User: The target is the Cohnella proteasome lid subunit RPN8/RPN11, with a Jab1/MPN metalloenzyme (JAMM) motif.

Target sequence: MRHSPEVQMTEQLLRALIEGCREAIPLEACGVLLGASDDAVLAVHDAVFIPNAAAAPEASFAFEPSAWIAAAFAAQKSRRLVVGFFHSHPASPPLPSDRDLRGWDGFGCHLIIGFRPSEAVRAYKANDDGTWEGLRLSLL

Starting nanobody, numbered sequentially along its chain: QVQLQESGGGLVQAGGSLRLSCAASGNTKGYLIMGWYRQAPGKEREFVAAILRDGSAKYADSVKGRFTISRDNAKNTVYLQMNSLKPEDTAVYYCASPYVPYWGQGTQVTVSS

Co-folded model of the target and the binder:
Amino acid sequence: MRHSPEVQMTEQLLRALIEGCREAIPLEACGVLLGASDDAVLAVHDAVFIPNAAAAPEASFAFEPSAWIAAAFAAQKSRRLVVGFFHSHPASPPLPSDRDLRGWDGFGCHLIIGFRPSEAVRAYKANDDGTWEGLRLSLL
Amino acid sequence: QVQLQESGGGLVQAGGSLRLSCAASGNTKGYLIMGWYRQAPGKEREFVAAILRDGSAKYADSVKGRFTISRDNAKNTVYLQMNSLKPEDTAVYYCASPYVPYWGQGTQVTVSS
């Protein structure tokens, strides 16, 4: 029996995430999801934005290295786990691009926040073959 | 699950050198950061150094110029080369990653005067 976790987060956190991504338009926003997970549920408790250091930030993202390191070890110090990542598509739907497909190491989940034609959020996990599979996202 | 194993500690005279290793196992690709904290008796655990998969690194001010962090991506292993050691570097050194919710036993570094 295949078993993909459900991603859960509060409506309040999702709104804050979308608004943070909106403030970055026309640039892609990106960052880290913190929380807890087991076989059935990946619970997102917080999101930390990381500056986008990509060369073409309107169409790609890359974590600024110093800020990523700082955020990662601040989370570790407070005993929070990284459970995934996120980025936004300012001008396209929340579907992974070829670049997105190649860039993710497959750890945890990945949320994409898209703003065209309207705002939408989709959650994904990586399959063993490198493709991304949609996950159920439930608001609490 | 990611698991981390520290090694390489020991007793060394001031001015000497040690090389610590941290081997990671499990799914450790892409965005993985690995690094080192240390904790001296009676002190809070403090950040020492961390490195991204692409080799970008960050150091605490107290160790800049003396410690070098590096990684072998094929082995999923991170190294901390510690040169010009001082008695105040005496601590238990912990390998760390934001993907791992626990601290291991660490490896003791003792620097004698």

Expert: Every structure and effect on binding here is a computational prediction, not a measurement.

User: The first trial makes the binder mutations N27->K/K29->H/L52->V. What happens?

Expert: Predicted affinity is about the same, so the starting design remains the template. In CDR1, position 27 has no steady target contact before or after, and H29 only grazes target D105, which K29 rests against. In CDR2, the shorter V52 keeps target I69 but no longer reaches P65 or W68. These losses appear tolerable, though the individual effects are not separated.

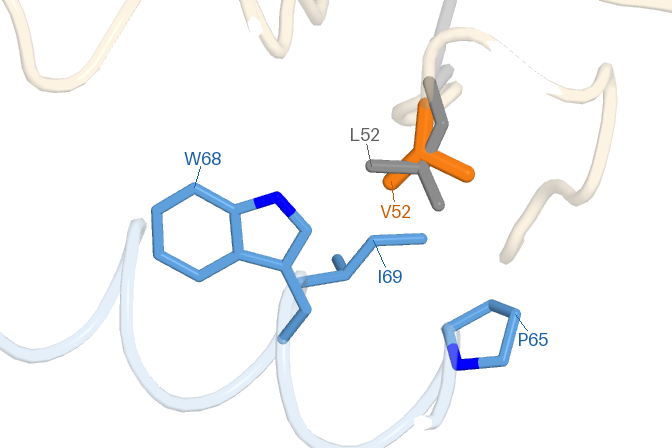
L52->V is shown with target P65, W68 and I69, the old side chain in gray, the new in orange and target residues in blue. Throughout, dashed lines are the polar contacts of just the one model drawn; the text goes by what most predictions agree on, which may be fewer bonds.

User: What about L52->I alone?

Expert: It is predicted to be neutral and is not kept. Isoleucine stays against target P65 but gives up W68 and I69, while binder Y31 loses target F85. Position 52 seems to accept aliphatic side chains of different shapes.

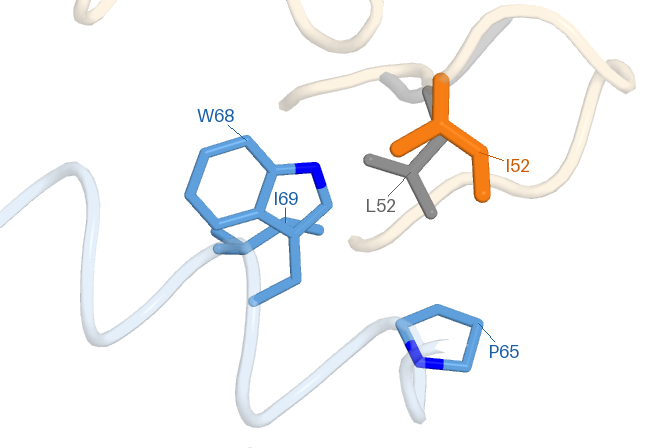
L52->I is shown beside target P65, W68 and I69.

User: How does P98->L in CDR3 fare?

Expert: This variant is predicted to bind more weakly, so the template stands. Proline sits against target A72, F73 and V82, with a backbone-to-backbone hydrogen bond to V82. Leucine retains only A72. Binder I33 also loses target F73, and binder Y31 loses target F85. Leucine is hydrophobic too, so its shape may be the problem, unsettling the packing around F73.

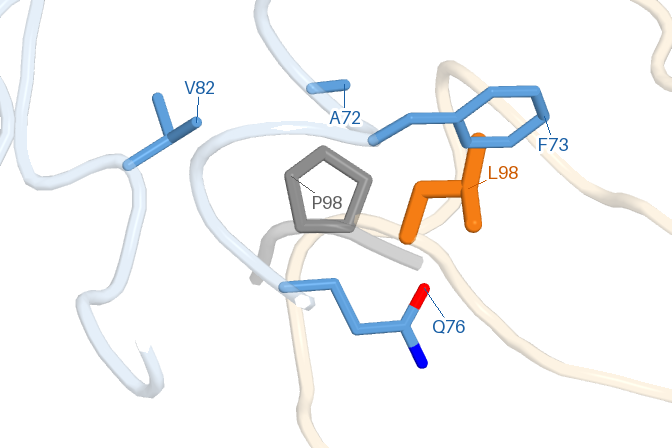
P98->L is shown among target A72, F73, Q76 and V82.

User: And G30->Y in CDR1?

Expert: The predicted effect is neutral, and the template is unchanged. Glycine skims target D105, while tyrosine finds no steady partner despite its size. Binder L32 gains contact with target D105 as binder Y31 loses target F85, possibly an even trade.

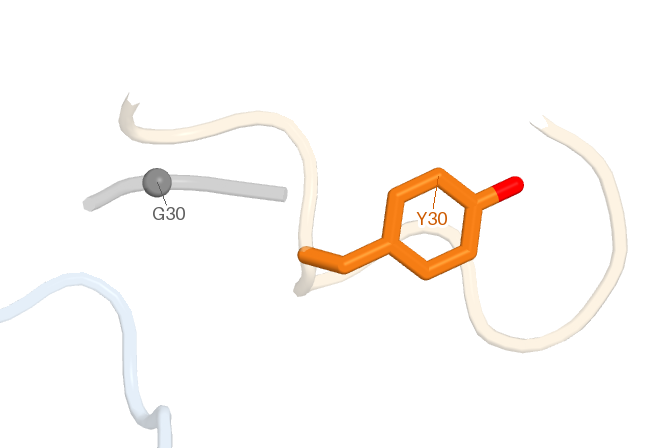
G30->Y is shown with the old binder laid onto the new pose and no target residue near enough to draw.

User: What does Y99->P do in CDR3?

Expert: Predicted affinity hardly moves, so the template stays. Tyrosine lies against target V82 and F107, whereas proline meets W68 and F107. Target F85 passes from binder Y31 to L32, and target Q76 loses its hydrogen bond to the binder's S97 backbone but gains packing from P98. The contacts seem to be redistributed without a net gain.

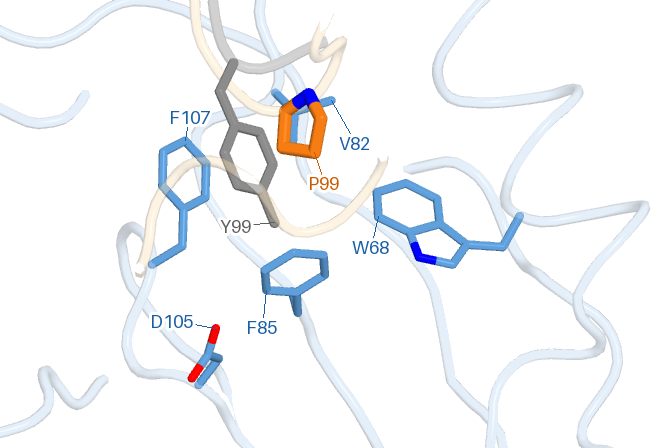
Y99->P is shown with target W68, V82, F85, D105 and F107.

User: What happens with G30->Y/P98->Q/Y99->P?

Expert: This design is predicted to bind far more tightly and becomes the template. Q98 keeps proline's packing against target A72 and F73, gives up V82, and forms hydrogen bonds to Q76 and the A72 backbone. P99 covers target V82 and F107, while Y30 has no steady contact. Binder L32 gains target D105, although binder Y31, A50 and S97 lose their respective contacts with target F85, F73 and Q76.

Glutamine plausibly suits this part of the target helix because its stem can pack while its amide bonds to polar groups. It is not tested alone, however, and the other two mutations are neutral singly, so the gain belongs to the combination.

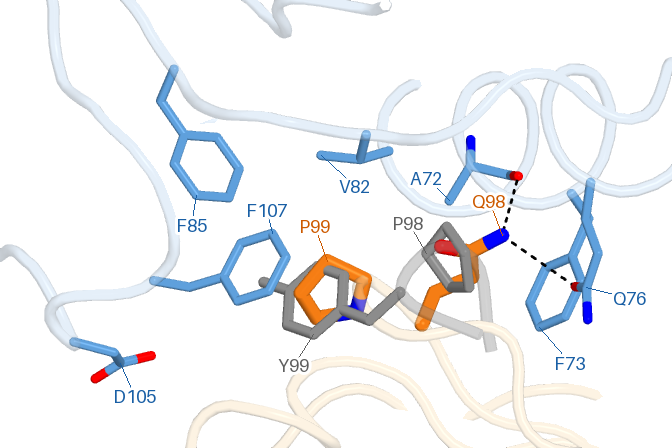
P98->Q/Y99->P is shown with target A72, F73, Q76, V82, F85, D105 and F107.

User: What comes of Y31->L in CDR1?

Expert: Predicted affinity is higher, and L31 joins the template. Neither residue has a steady target contact in this background, so the effect is probably indirect, perhaps through the loop's shape. Binder Y30 now rests on target G106 and binder A50 regains target F73, while binder K29 leaves target D105.

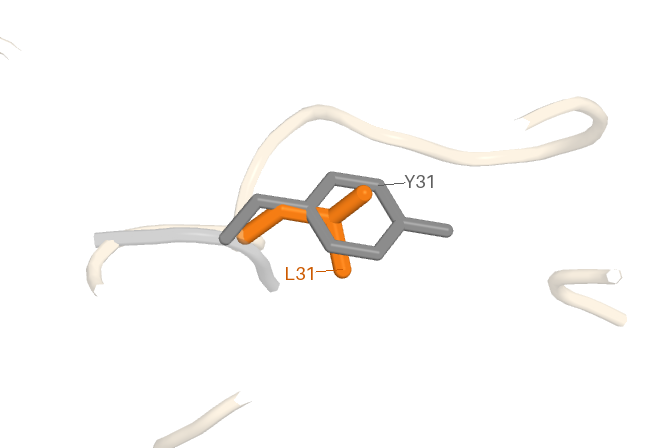
Y31->L is shown with no target residue close enough to draw.

User: How about L32->F/I33->K/P99->K?

Expert: The predicted effect is strongly negative, and the template is retained. In the template, L32 touches target D105, I33 sits against W68, I69 and F73, and P99 meets V82 and F107. The variant cannot be placed reliably on the target, so its contacts are unknown. Burying charged lysines against hydrophobic surfaces is a likely cost, but no single mutation can be blamed.

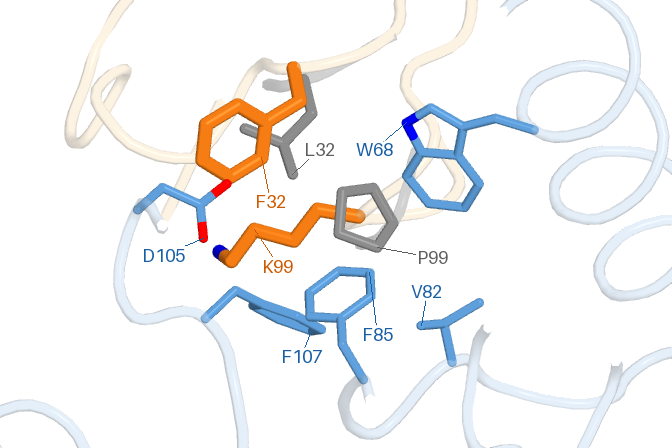
L32->F/P99->K is shown laid onto the template's pose, near target W68, V82, F85, D105 and F107.

User: And Y30->D/L32->P/A57->S?

Expert: The variant is predicted to bind far worse and is set aside. The template's Y30 lies along target D105, G106 and F107 and hydrogen-bonds to the G106 backbone, whereas D30 merely brushes F107. P32 keeps little of leucine's contact with target D105, and position 57 in CDR2 grazes target I69 either way. Farther off, binder A50 loses target F73, binder P101 loses target L81, and binder Q98 loses its bond to the target's A72 backbone. Disturbing CDR1 may therefore loosen the wider interface.

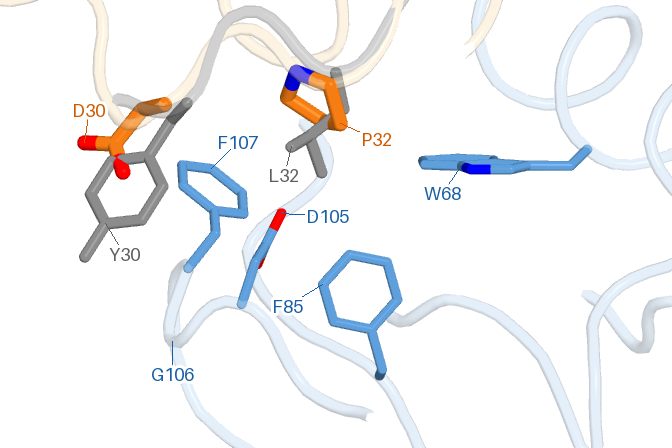
Y30->D/L32->P is shown with target W68, F85, D105, G106 and F107.

User: What does I33->L do in CDR1?

Expert: Predicted affinity is much lower, so I33 stays. Isoleucine reaches target W68, I69 and F73, but leucine holds only I69, and binder K58 loses a hydrogen bond to target S66. The two side chains are equal in size and differ in where they branch, which suggests that this aromatic patch needs a particular shape as well as hydrophobicity.

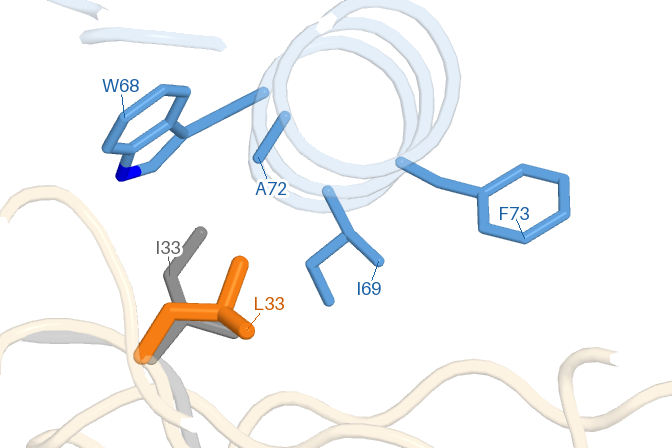
I33->L is shown against target W68, I69, A72 and F73.

User: What about A57->F?

Expert: The mutation is predicted to be neutral and is not carried forward. Alanine and phenylalanine both make only glancing contact with target I69, so the added ring apparently finds nothing more to pack against.

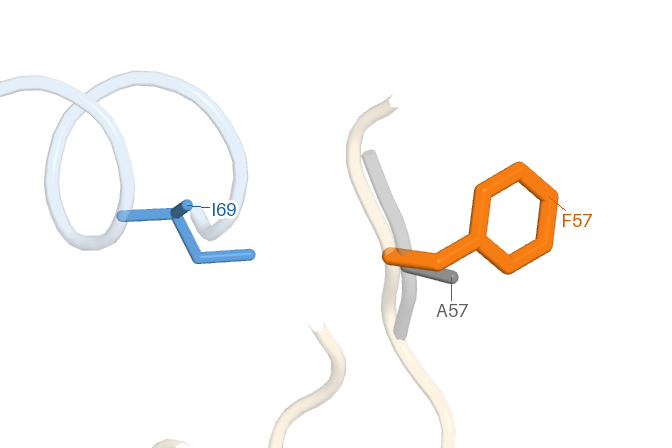
A57->F is shown near target I69.

User: How does the CDR2 trial L52->I/S56->D/A57->P turn out?

Expert: It is predicted to be strongly deleterious, leaving the template as it is. Position 52 loses target W68 but keeps P65 and I69, position 56 still meets target P65, and position 57 still skims target I69. These small changes do not explain the result. Since L52->I is neutral in the starting design, the new charge or proline's backbone restriction may be responsible, but neither is isolated.

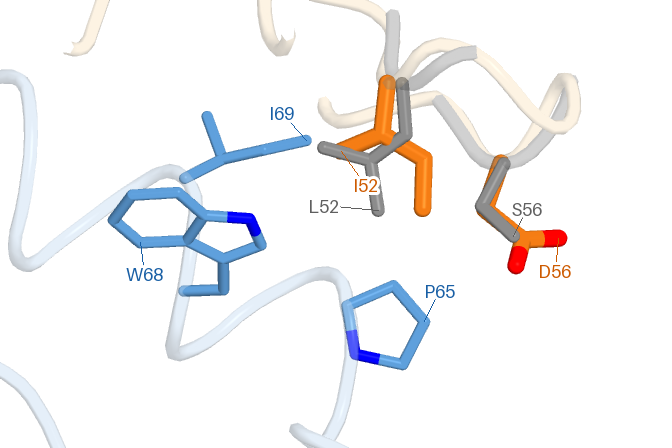
L52->I/S56->D is shown with target P65, W68 and I69.

User: What is the effect of Y30->W?

Expert: The variant is predicted to bind about equally well, and Y30 stays. Tryptophan covers the same target residues, D105, G106 and F107, without tyrosine's hydrogen bond to the G106 backbone. Aromatic packing on this loop may matter more than that bond.

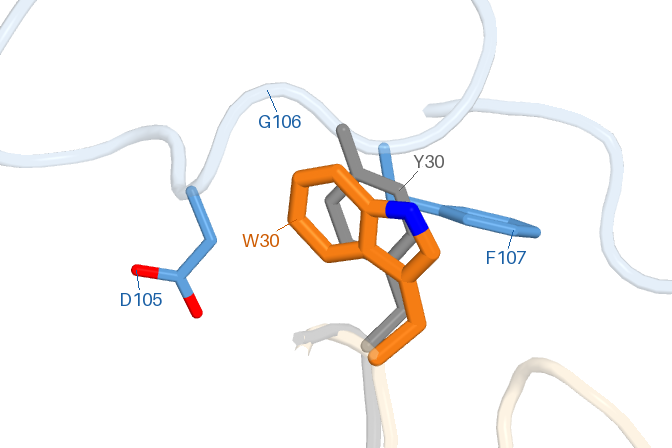
Y30->W is shown beside target D105, G106 and F107.

User: And Y30->D alone?

Expert: Predicted affinity is lower, so the template keeps tyrosine. Aspartate still touches target F107, but loses the packing on D105 and G106 and the backbone hydrogen bond. It also puts a negative charge near target D105, so repulsion probably adds to the cost of removing the ring.

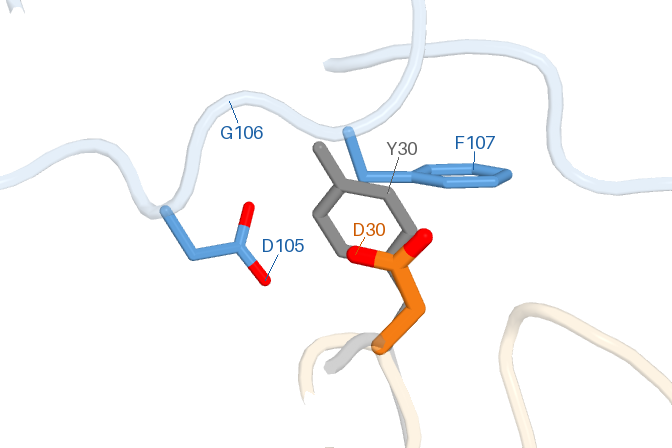
Y30->D is shown beside target D105, G106 and F107.

User: What does A96->V do in CDR3?

Expert: The predicted effect is positive, and V96 enters the template. Alanine only brushes target Q76, whereas valine packs against target F73. Its extra methyl groups plausibly fill space beside a ring that the binder already contacts through several other residues.

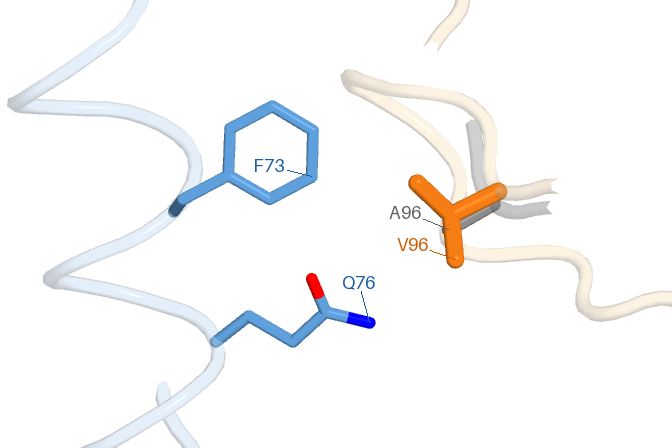
A96->V is shown with target F73 and Q76.

User: Which design is best overall, and what does this target want from a binder?

Expert: The best carries G30->Y/Y31->L/A96->V/P98->Q/Y99->P. It is predicted to bind far better than the start, with a confidently modelled interface.

Final sequence: QVQLQESGGGLVQAGGSLRLSCAASGNTKYLLIMGWYRQAPGKEREFVAAILRDGSAKYADSVKGRFTISRDNAKNTVYLQMNSLKPEDTAVYYCVSQPVPYWGQGTQVTVSS

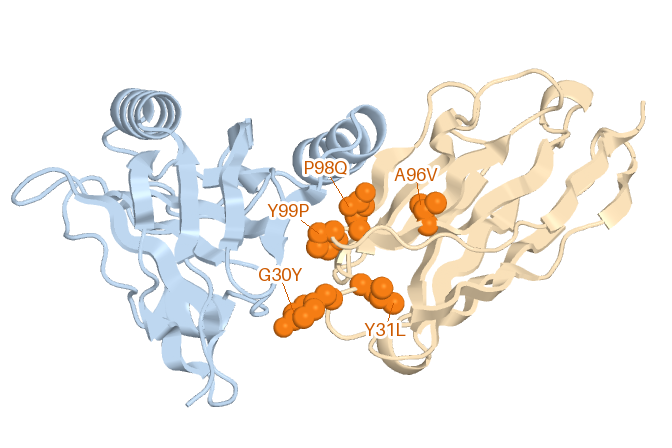
The final complex is shown with the target in pale blue, the binder in pale orange and the side chains that differ from the start as orange spheres.

The predictions favor close hydrophobic packing on the target's helical face of P65, W68, I69 and F73. Binder I33 is central, supported by framework Y37 and F47, by A50 and an aliphatic residue at 52, and by valine at 96. Alongside, binder K58 hydrogen-bonds to target S66.

In CDR3, they favor Q98, which bonds to target Q76, together with P99 against target V82 and F107. Binder V100 adds contact with target F107, and binder P101 with target Q76 and L81. In CDR1, they favor an aromatic residue at 30 on the target's G106 and F107, leucine at 31, probably for an indirect role, and L32 beside target D105.

They argue against leucine at binder 33 or 98 and aspartate at 30. Less certainly, because these mutations appear only in groups, they disfavor lysine at 33 and 99, phenylalanine or proline at 32, and aspartate at 56 with proline at 57.